The target is the transcription elongation factor GreA from Bacillota, possibly a single domain of it. GreA helps stalled RNA polymerase resume transcription.

Target sequence: MVRVTLSEASFNSLIKHLVKVEEEKKELIEKYFLEPSKERNEFEKLIEDYIKHIEQLVRNAKKTQNLDNRLPFVTIGSEVEVLDLSYQEVFKYRIVNPFQINIKEGDVSFLSPMGKSLLLKKVGDEIEVRAPGGVFFYKVKSIQLLQGEIE

The starting design was a 70-residue helical minibinder.

Starting sequence: MKLSQKFINKAVLKIYELIEKGAKVEEIVSELRKMGLDNKEIKKIFAKFVLLHGKSEELEEEIEEYLEEN

Structure prediction before any mutation:
């Protein structure tokens, strides 16, 4: 079993995140998925799988006092650099909960086509994103959890 | 297509804010034109907005229809 190393700050942030994401799941269902539907089932599967990955990460992680804020995969609240493979341009995005107040430039909803495609991806992964505006291809270049961002 | 990342993010945020205030297609397009965007650029920016924030297909169709007529 390969253990991931996390800073103490990142580890503590992820623990708090697990508690918060369970609450946000309920709020998102109430706001966006109140009626039983295929979309609700897809959301529940997405968020439950996400929670399991975060749980496994914190359960297996080795803590360090280094201030390394890198993460092994894309999370809600993480800052992600991607390379647009069609134009060879680098973009920096922050994955957010659409319930979040004060959406900022560069924010990406984890429920959007881009956000869903990035969630849980690792550095080096290439993704194909299908959206109404076309098909887009990206490569994950970096993943960081900036202190205080996952809240 | 050749717009800077900073400008693209600003325009996407503007669309987000207008939708949150209940703005209709005409107002959204008008505000983007005030930013100096032509119809081709507006289509690309709105496609980017949907990619990053995911909104209803209905609104997307309304924007495209409006741009064809106006």
């Amino acid at each position: 079993m390969v253990r991931v190393t996390l800073s103490e700050a990142s580890f503590n942030s992820l623990i708090k995140h697990l508690v918060k994401v369970e609450e946000e799941k309920k709020e998102l269902i109430e706001k966006y998925f109140l009626e039983p539907s295929k979309e609700r089932n897809e959301f529940e599967k997405l968020i439950e799988d996400y929670i399991k990955h975060i749980e496994q990460l914190v359960r297996n992680a080795k803590k360090t006092q280094n201030l390394d804020n890198r993460l092994p995969f894309v999370t809600i609240g993480s800052e992600v650099e991607v390379l647009d493979l069609s134009y060879q341009e680098v973009f920096k995005y922050r994955i957010v909960n659409p319930f979040q107040i004060n959406i900022k430039e560069g924010d990406v909803s984890f429920l959007s086509p881009m956000g869903k495609s990035l969630l849980l991806k690792k550095v080096g992964d290439e993704i194909e994103v299908r959206a109404p505006g076309g098909v887009f291809f990206y490569k994950v270049k970096s993943i960081q959890l900036l202190q205080g961002e996952i809240e | 297509m050749k717009l800077s990342q900073k400008f693209i993010n600003k325009a996407v945020l503007k669309i987000y804010e207008l939708i949150e205030k209940g703005a209709k297609v005409e107002e959204i397009v008008s505000e983007l034109r005030k930013m100096g965007l032509d119809n081709k650029e507006i289509k690309k920016i709105f496609a980017k907005f949907v990619l990053l924030h995911g909104k209803s297909e209905e609104l997307e169709e309304e924007i495209e229809e409006y741009l064809e007529e106006n």

Two of its helices did most of the work. On helix 1, Gln5 lay against target Phe91, while Leu13 and Tyr16 met the loop around Ile103. On helix 3, Leu51 and Leu52 were bonded through their backbones to target Ser109, Ser112 and Met114, and their side chains were buried among hydrophobic residues. Beside them, Val50 rested on Pro132 and the His53 side chain hydrogen-bonded to the backbone of Asp107. Both the poses and the verdicts described here were computed; nothing was measured in the laboratory.

### Candidate 1: K6E/V50P

This pair of mutations was disfavored by the calculation, and the starting design was kept. Lys6, on helix 1, had no lasting target contact; Val50, on helix 3, had packed against target Pro132. With Glu6 and Pro50 the model could not place the binder with confidence, so no new contacts can be read. Proline tends to interrupt helices, which may have disturbed helix 3, but the two mutations were not separated.

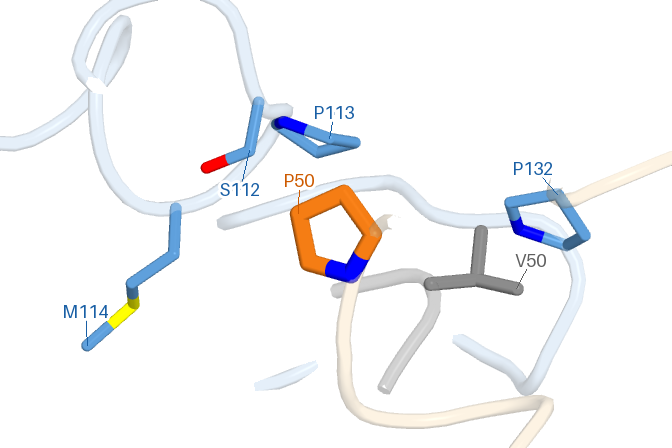
V50P laid onto the earlier pose, near target Ser112, Pro113, Met114 and Pro132 (old side chain gray, new one orange, target residues blue). Throughout, dashed lines are the polar contacts of just the one model drawn; the text follows the consensus of the predictions, so the two can differ.

### Candidate 2: L51Y/G54L

The calculation disfavored this candidate too, leaving the starting design in place. Leu51 had sat in the middle of helix 3, its side chain against target Met114, Val129 and Phe136. Gly54, in the loop that follows, only grazed Ser112 and Pro113. No reliable pose emerged with Tyr51 and Leu54. Both replacements are larger, so crowding is a plausible cause, though either could be responsible.

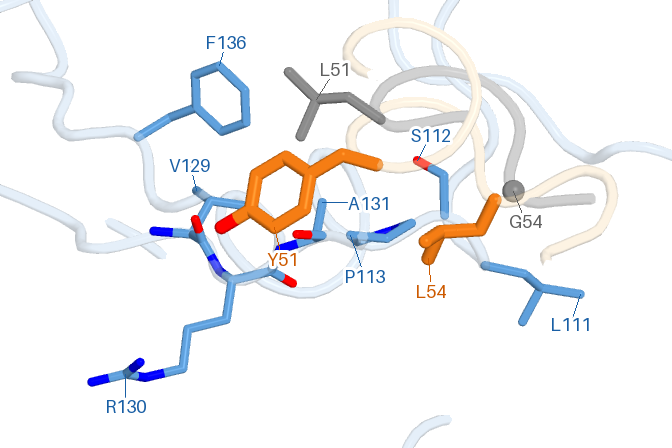
L51Y and G54L laid onto the earlier pose, with target Ser112, Pro113, Val129 and Phe136 among the residues drawn.

### Candidate 3: M1W/L52M

This candidate was strongly favored by the calculation and became the best design so far. Residue 1, in the N-terminal loop, had no steady target contact as either Met or Trp. On helix 3, Met52 kept the backbone hydrogen bonds to Ser109 and Ser112 and the packing on Tyr93, Val108 and Met114 that Leu52 had made, and added contact with Gly106. The longer, flexible Met side chain probably suits this hydrophobic pocket, but the share owed to Trp1 is unknown.

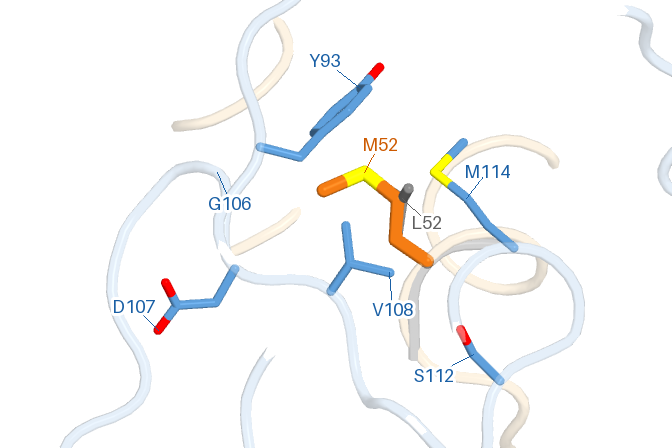
L52M beside target Tyr93, Gly106, Val108 and Met114.

### Candidate 4: K10N/G54M

Strongly disfavored by the calculation, this candidate was dropped. Lys10, on helix 1, had lain against target Glu105, and Gly54 had brushed Ser112 and Pro113. Neither Asn10 nor Met54 could be given trustworthy contacts. Asn carries no charge, so a favorable attraction to Glu105 was probably lost, while Met54 put a long side chain where there had been none.

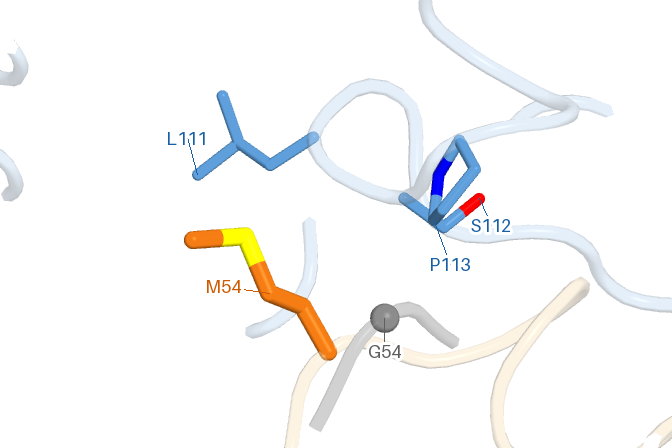
G54M near target Leu111, Ser112 and Pro113.

### Candidate 5: S4T/H53Y

The calculation strongly disfavored this pair, and the best design so far stood. Ser4, near the N-terminus, had no steady contact to lose. His53, at the end of helix 3, had packed on target Asp107 and hydrogen-bonded to its backbone through the side chain. With Thr4 and Tyr53 the pose was no longer dependable. The larger Tyr may not fit where His did, although S4T was changed at the same time.

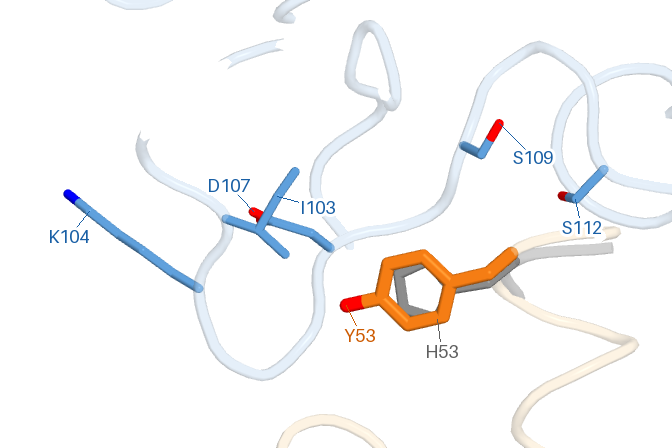
H53Y near target Ile103, Lys104, Asp107 and Ser109.

### Candidate 6: L13I/E57R

Here again the verdict was strongly disfavored, with nothing carried forward. Leu13, on helix 1, had packed along target Ile103, Lys104 and Glu105; Glu57, on helix 4, had rested on Pro132. Confidence in the pose disappeared with Ile13 and Arg57. Ile is as greasy as Leu but differently branched, so shape may matter at 13. Reversing the charge at 57 is an equally open explanation.

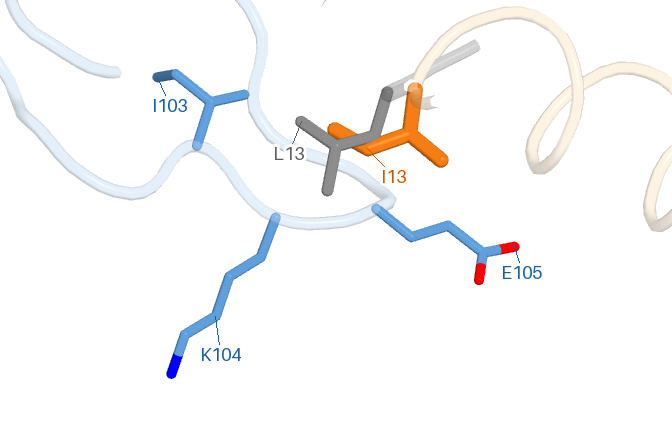
L13I against target Ile103, Lys104 and Glu105.

### Candidate 7: K10R/Y16F

The calculation was indifferent to this candidate, and the best design so far was retained. Arg10 lay on target Glu105 just as Lys10 had, and Phe16 packed on Ile103 as Tyr16 had. The positive charge survived at one position and the aromatic ring at the other, which fits the unchanged verdict. The hydroxyl of Tyr16 seems to have contributed little.

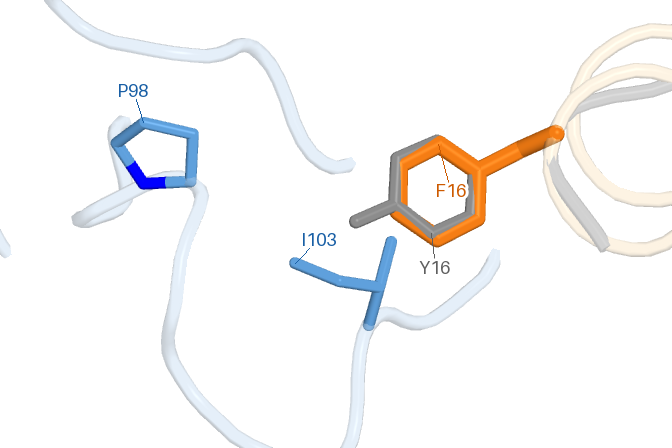
Y16F beside target Pro98 and Ile103.

### Candidate 8: K6E/H53Y

This combination was strongly disfavored by the calculation and set aside. Lys6 now grazed target Glu105, and His53 still held the backbone of Asp107. Neither Glu6 nor Tyr53 could be placed with confidence. Glu6 would bring a second negative charge near Glu105, an unfavorable pairing, while Tyr53 again removed the His. The verdict cannot be divided between them.

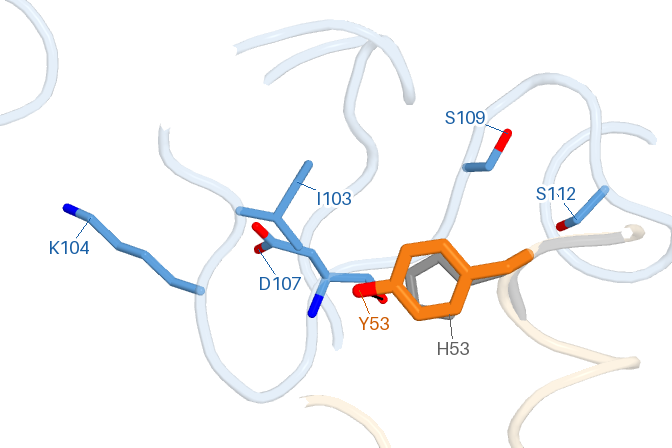
H53Y near target Ile103, Lys104, Asp107 and Ser109.

### Candidate 9: N9L/K10R

Favored by the calculation, this candidate became the best design so far. Asn9, on helix 1, had packed on target Glu105 and Gly106; Leu9 packed on Phe91 and Gly106 instead. Next to it, Arg10 formed a salt bridge with Glu105, where Lys10 had only packed. Val50 lost its contact with Pro132. A hydrophobic side chain suits the aromatic Phe91 better than a polar one, which probably helped, as may the salt bridge.

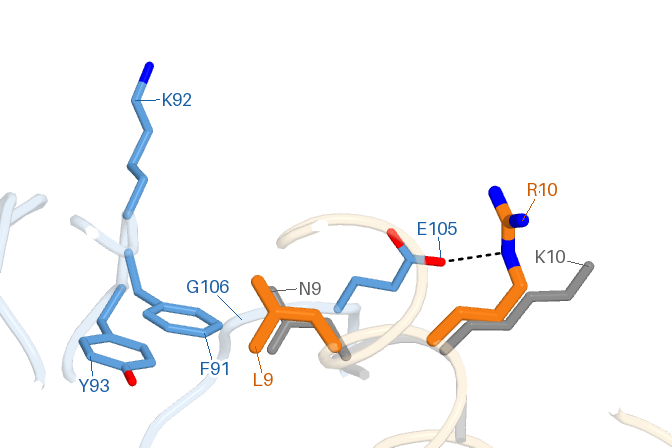
N9L and K10R with target Phe91, Glu105 and Gly106.

### Candidate 10: A47I/G54K

The calculation strongly disfavored this candidate, so the previous best remained. Ala47, on helix 3, had touched target Phe136 only lightly, and Gly54 was still grazing Ser112 and Pro113. The model lost its grip on the pose with Ile47 and Lys54. Both add bulk at spots previously filled by very small residues, a likely but unseparated cause.

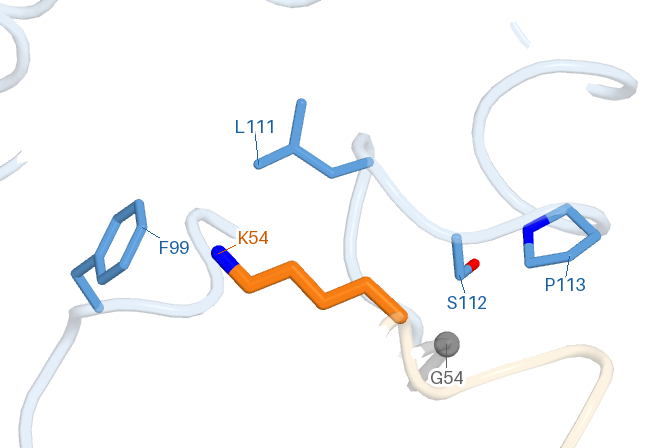
G54K laid onto the earlier pose, near target Phe99, Leu111, Ser112 and Pro113.

### Candidate 11: A47E/E60N

This one was judged neutral by the calculation and was not carried forward. Ala47 had made slight contact with target Phe136, and Glu60, on helix 4, slight contact with Pro132 and Gly133. Glu47 and Asn60 held no steady contact, while Val50 returned to Pro132. Little had been at stake at either position, which may be why the outcome did not move.

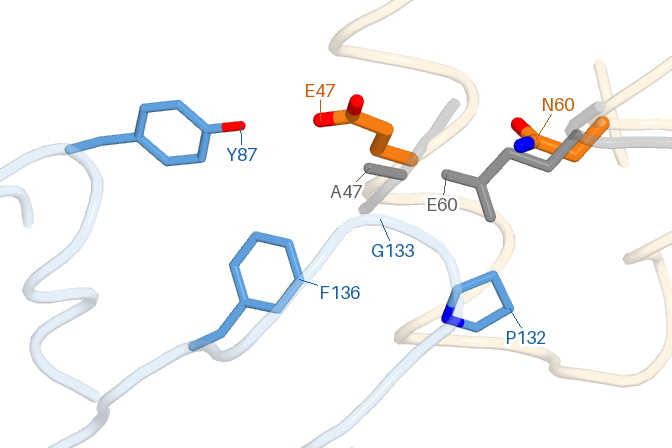
A47E and E60N near target Pro132, Gly133 and Phe136.

### Candidate 12: M52L/G54S

Strongly disfavored by the calculation, this candidate was rejected. Leu52 kept the backbone hydrogen bonds and the packing on target Tyr93, Val108 and Met114, but lost the contact with Gly106 that Met52 had made. Ser54 grazed Ser112 and Pro113 exactly as Gly54 had. Leu51 also came away from Phe136, while Val50 gained Pro132. These modest changes do not fully account for so large a drop.

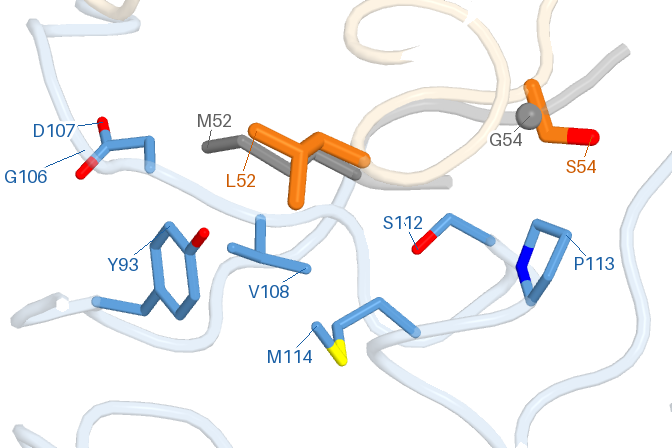
M52L and G54S, with target Tyr93, Gly106, Ser112 and Pro113 among the residues drawn.

### Candidate 13: I8W/E57F

The verdict was strongly disfavored, and the best design so far was unchanged. Ile8, on helix 1, had packed on target Tyr87 and Phe91, and Glu57 on Pro132. No confident placement was found for Trp8 or Phe57. Trp is much larger than Ile and may have been too big for the space, but E57F could also have done the harm.

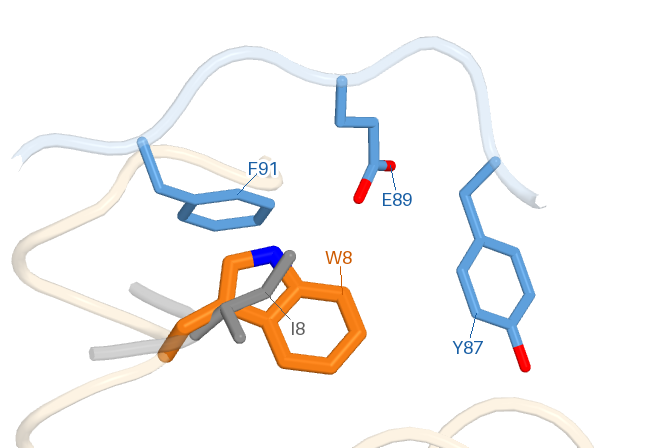
I8W near target Tyr87, Glu89 and Phe91.

### Candidate 14: H53I/E60D

This pair was strongly disfavored by the calculation and discarded. His53 had hydrogen-bonded to the backbone of target Asp107; Ile53, which cannot form such a side-chain bond, packed on Ile103 instead. Asp60 improved on the light touch of Glu60, packing on Pro132 and bonding to the backbone of Gly133. Elsewhere, Leu9 left Phe91 and Arg10 lost its salt bridge with Glu105. Losing the His53 bond is a reasonable suspect, as gains at 60 did not compensate.

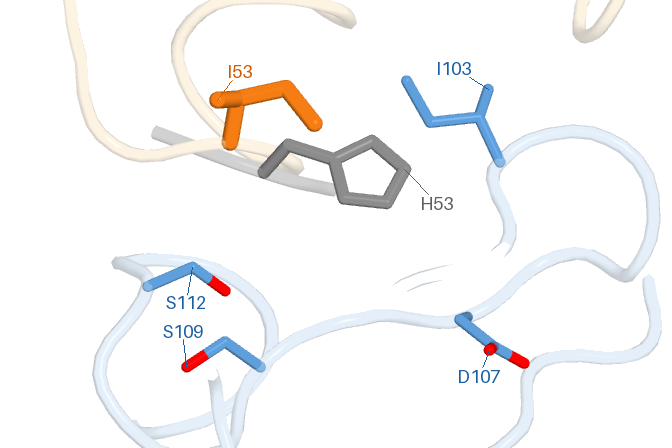
H53I near target Ile103, Asp107, Ser109 and Ser112.

### Candidate 15: K48A/E57K

The calculation strongly disfavored this candidate too, and it went no further. Lys48, on helix 3, had formed a salt bridge with target Asp84, a hydrogen bond to Tyr93 and packing on Tyr87, Phe91 and Tyr93. Ala48 kept none of these. Lys57 lost the contact of Glu57 with Pro132, and Leu9 left Phe91, although Val50 and His53 gained packing. Ala has neither the charge nor the length to replace Lys, the likeliest reason.

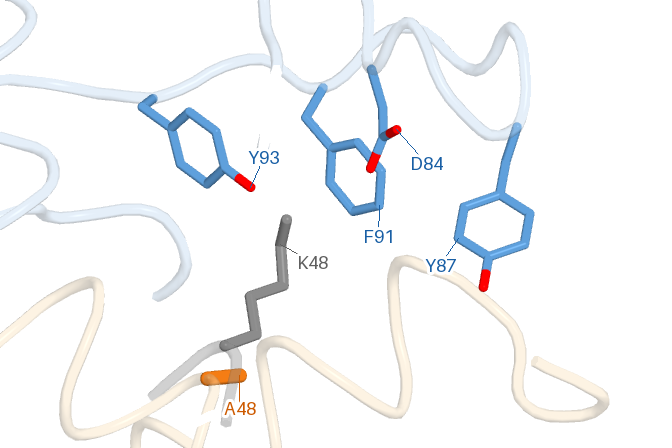
K48A near target Asp84, Tyr87, Phe91 and Tyr93.

### Candidate 16: R10K/K48F

This candidate was strongly disfavored by the calculation, and the best design so far held. Lys10 only skimmed target Glu105, where Arg10 had made a salt bridge. Phe48 found no steady contact in place of the bonds of Lys48 to Asp84 and Tyr93, and Leu9 again left Phe91. Phe is large but uncharged, so the loss at 48 probably reflects missing charge and polarity as well as packing.

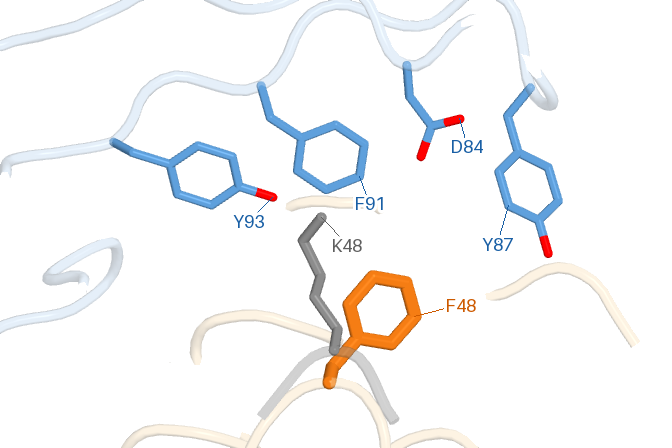
K48F near target Asp84, Tyr87, Phe91 and Tyr93.

### Candidate 17: L51A/E60L

Favored by the calculation, this candidate became the best design so far. Ala51 kept both backbone links, to target Ser112 and Met114, but retained side-chain packing only on Phe136, giving up Met114, Val129 and Ala131. Leu60 packed firmly on Pro132 and Gly133, which Glu60 had merely grazed. Ala47 and Val50 also gained contact with that loop. The hydrophobic gain at 60 may have outweighed the smaller side chain at 51, but the two were not tested apart.

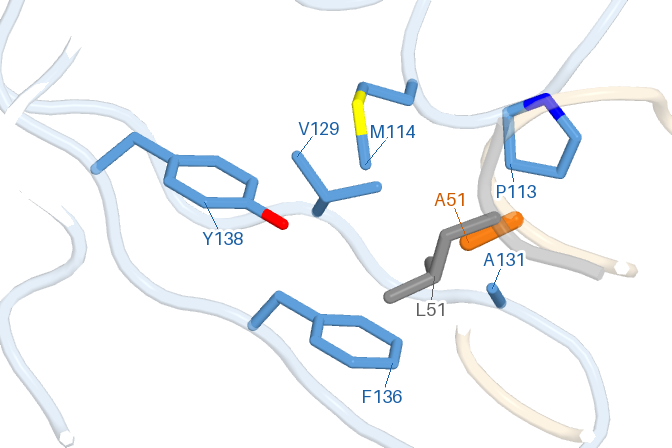
L51A near target Met114, Val129, Ala131 and Phe136.

### Candidate 18: I8F/A47S

This candidate was disfavored by the calculation and not kept. Ile8 had packed on target Phe91, which Phe8 barely reached. Ser47 stayed on Gly133 and added a side-chain hydrogen bond to its backbone. Contacts were lost elsewhere: Lys48 with Phe91, Met52 with Met114, and Leu60 with Gly133. Weaker packing by the bulkier Phe8 is a plausible reason, since Ser47 lost nothing locally.

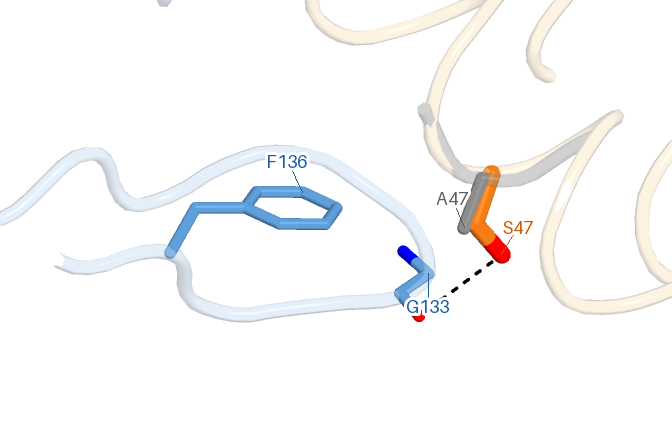
A47S near target Gly133 and Phe136.

### Candidate 19: I8M/R10K

The calculation strongly disfavored this pair, and the best design so far was kept. Met8 left target Phe91 and only grazed Tyr87, while Lys10 gave up the salt bridge of Arg10 with Glu105. Gln5 gained a hydrogen bond to Asp84 and Leu9 gained Tyr93, but Leu9 lost Gly106, Lys48 lost Phe91 and Met52 lost Met114. Weaker anchoring at both mutated positions probably contributed.

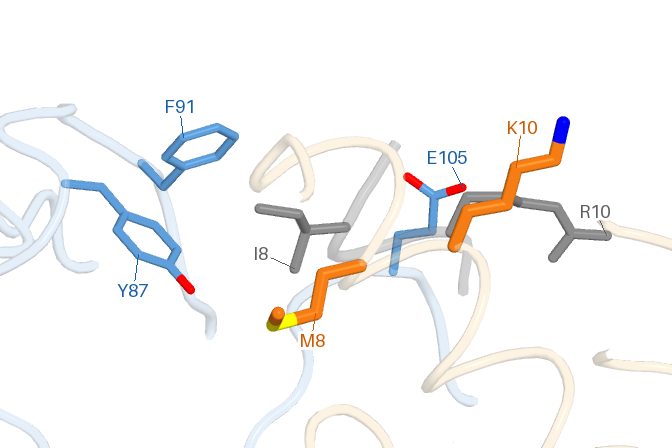
I8M and R10K near target Tyr87, Phe91 and Glu105.

### The overall best design

The best design overall was candidate 17, which carries M1W, N9L, K10R, L51A, L52M and E60L. The calculation strongly favored it over the starting design, with a confident predicted interface.

Final sequence: WKLSQKFILRAVLKIYELIEKGAKVEEIVSELRKMGLDNKEIKKIFAKFVAMHGKSEELLEEIEEYLEEN

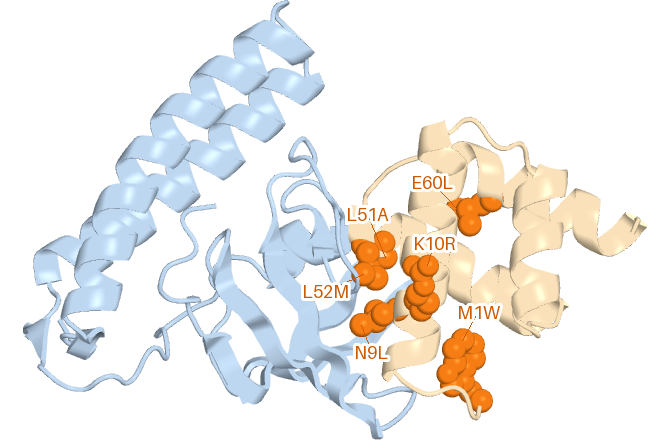
The whole final complex, with the target pale blue, the binder pale orange and the side chains that differ from the start as orange spheres.

### What this target wants from a binder

The predictions favor a mostly hydrophobic interface with a few well-placed polar anchors. On helix 1, Ile8 and Leu9 cover target Phe91; Trp, Phe and Met at 8 all fared worse, always alongside another mutation. Position 10 needs a positive charge facing Glu105. Arg and Lys were equivalent in one test, but Arg gave the salt bridge in the better designs. Leu13 and an aromatic residue at 16 cover Ile103.

On helix 3, Met52 fills the pocket around Tyr93, Gly106, Val108 and Met114, and the backbone at 51 and 52 pairs with Ser109, Ser112 and Met114. Ala is accepted at 51, whereas Tyr came with a loss. Lys48 supplies charge and polarity that neither Ala nor Phe replaced. His53 holds the backbone of Asp107, and both Tyr and Ile there accompanied large losses. On helix 4, Leu60 suits Pro132 and Gly133.

The predictions advise against a negative charge at 6, proline at 50, any of the replacements tried for Gly54 (Leu, Met, Lys or Ser), and Arg, Phe or Lys in place of Glu57. Each of these was tested only in combination, so they are cautions, not proven rules.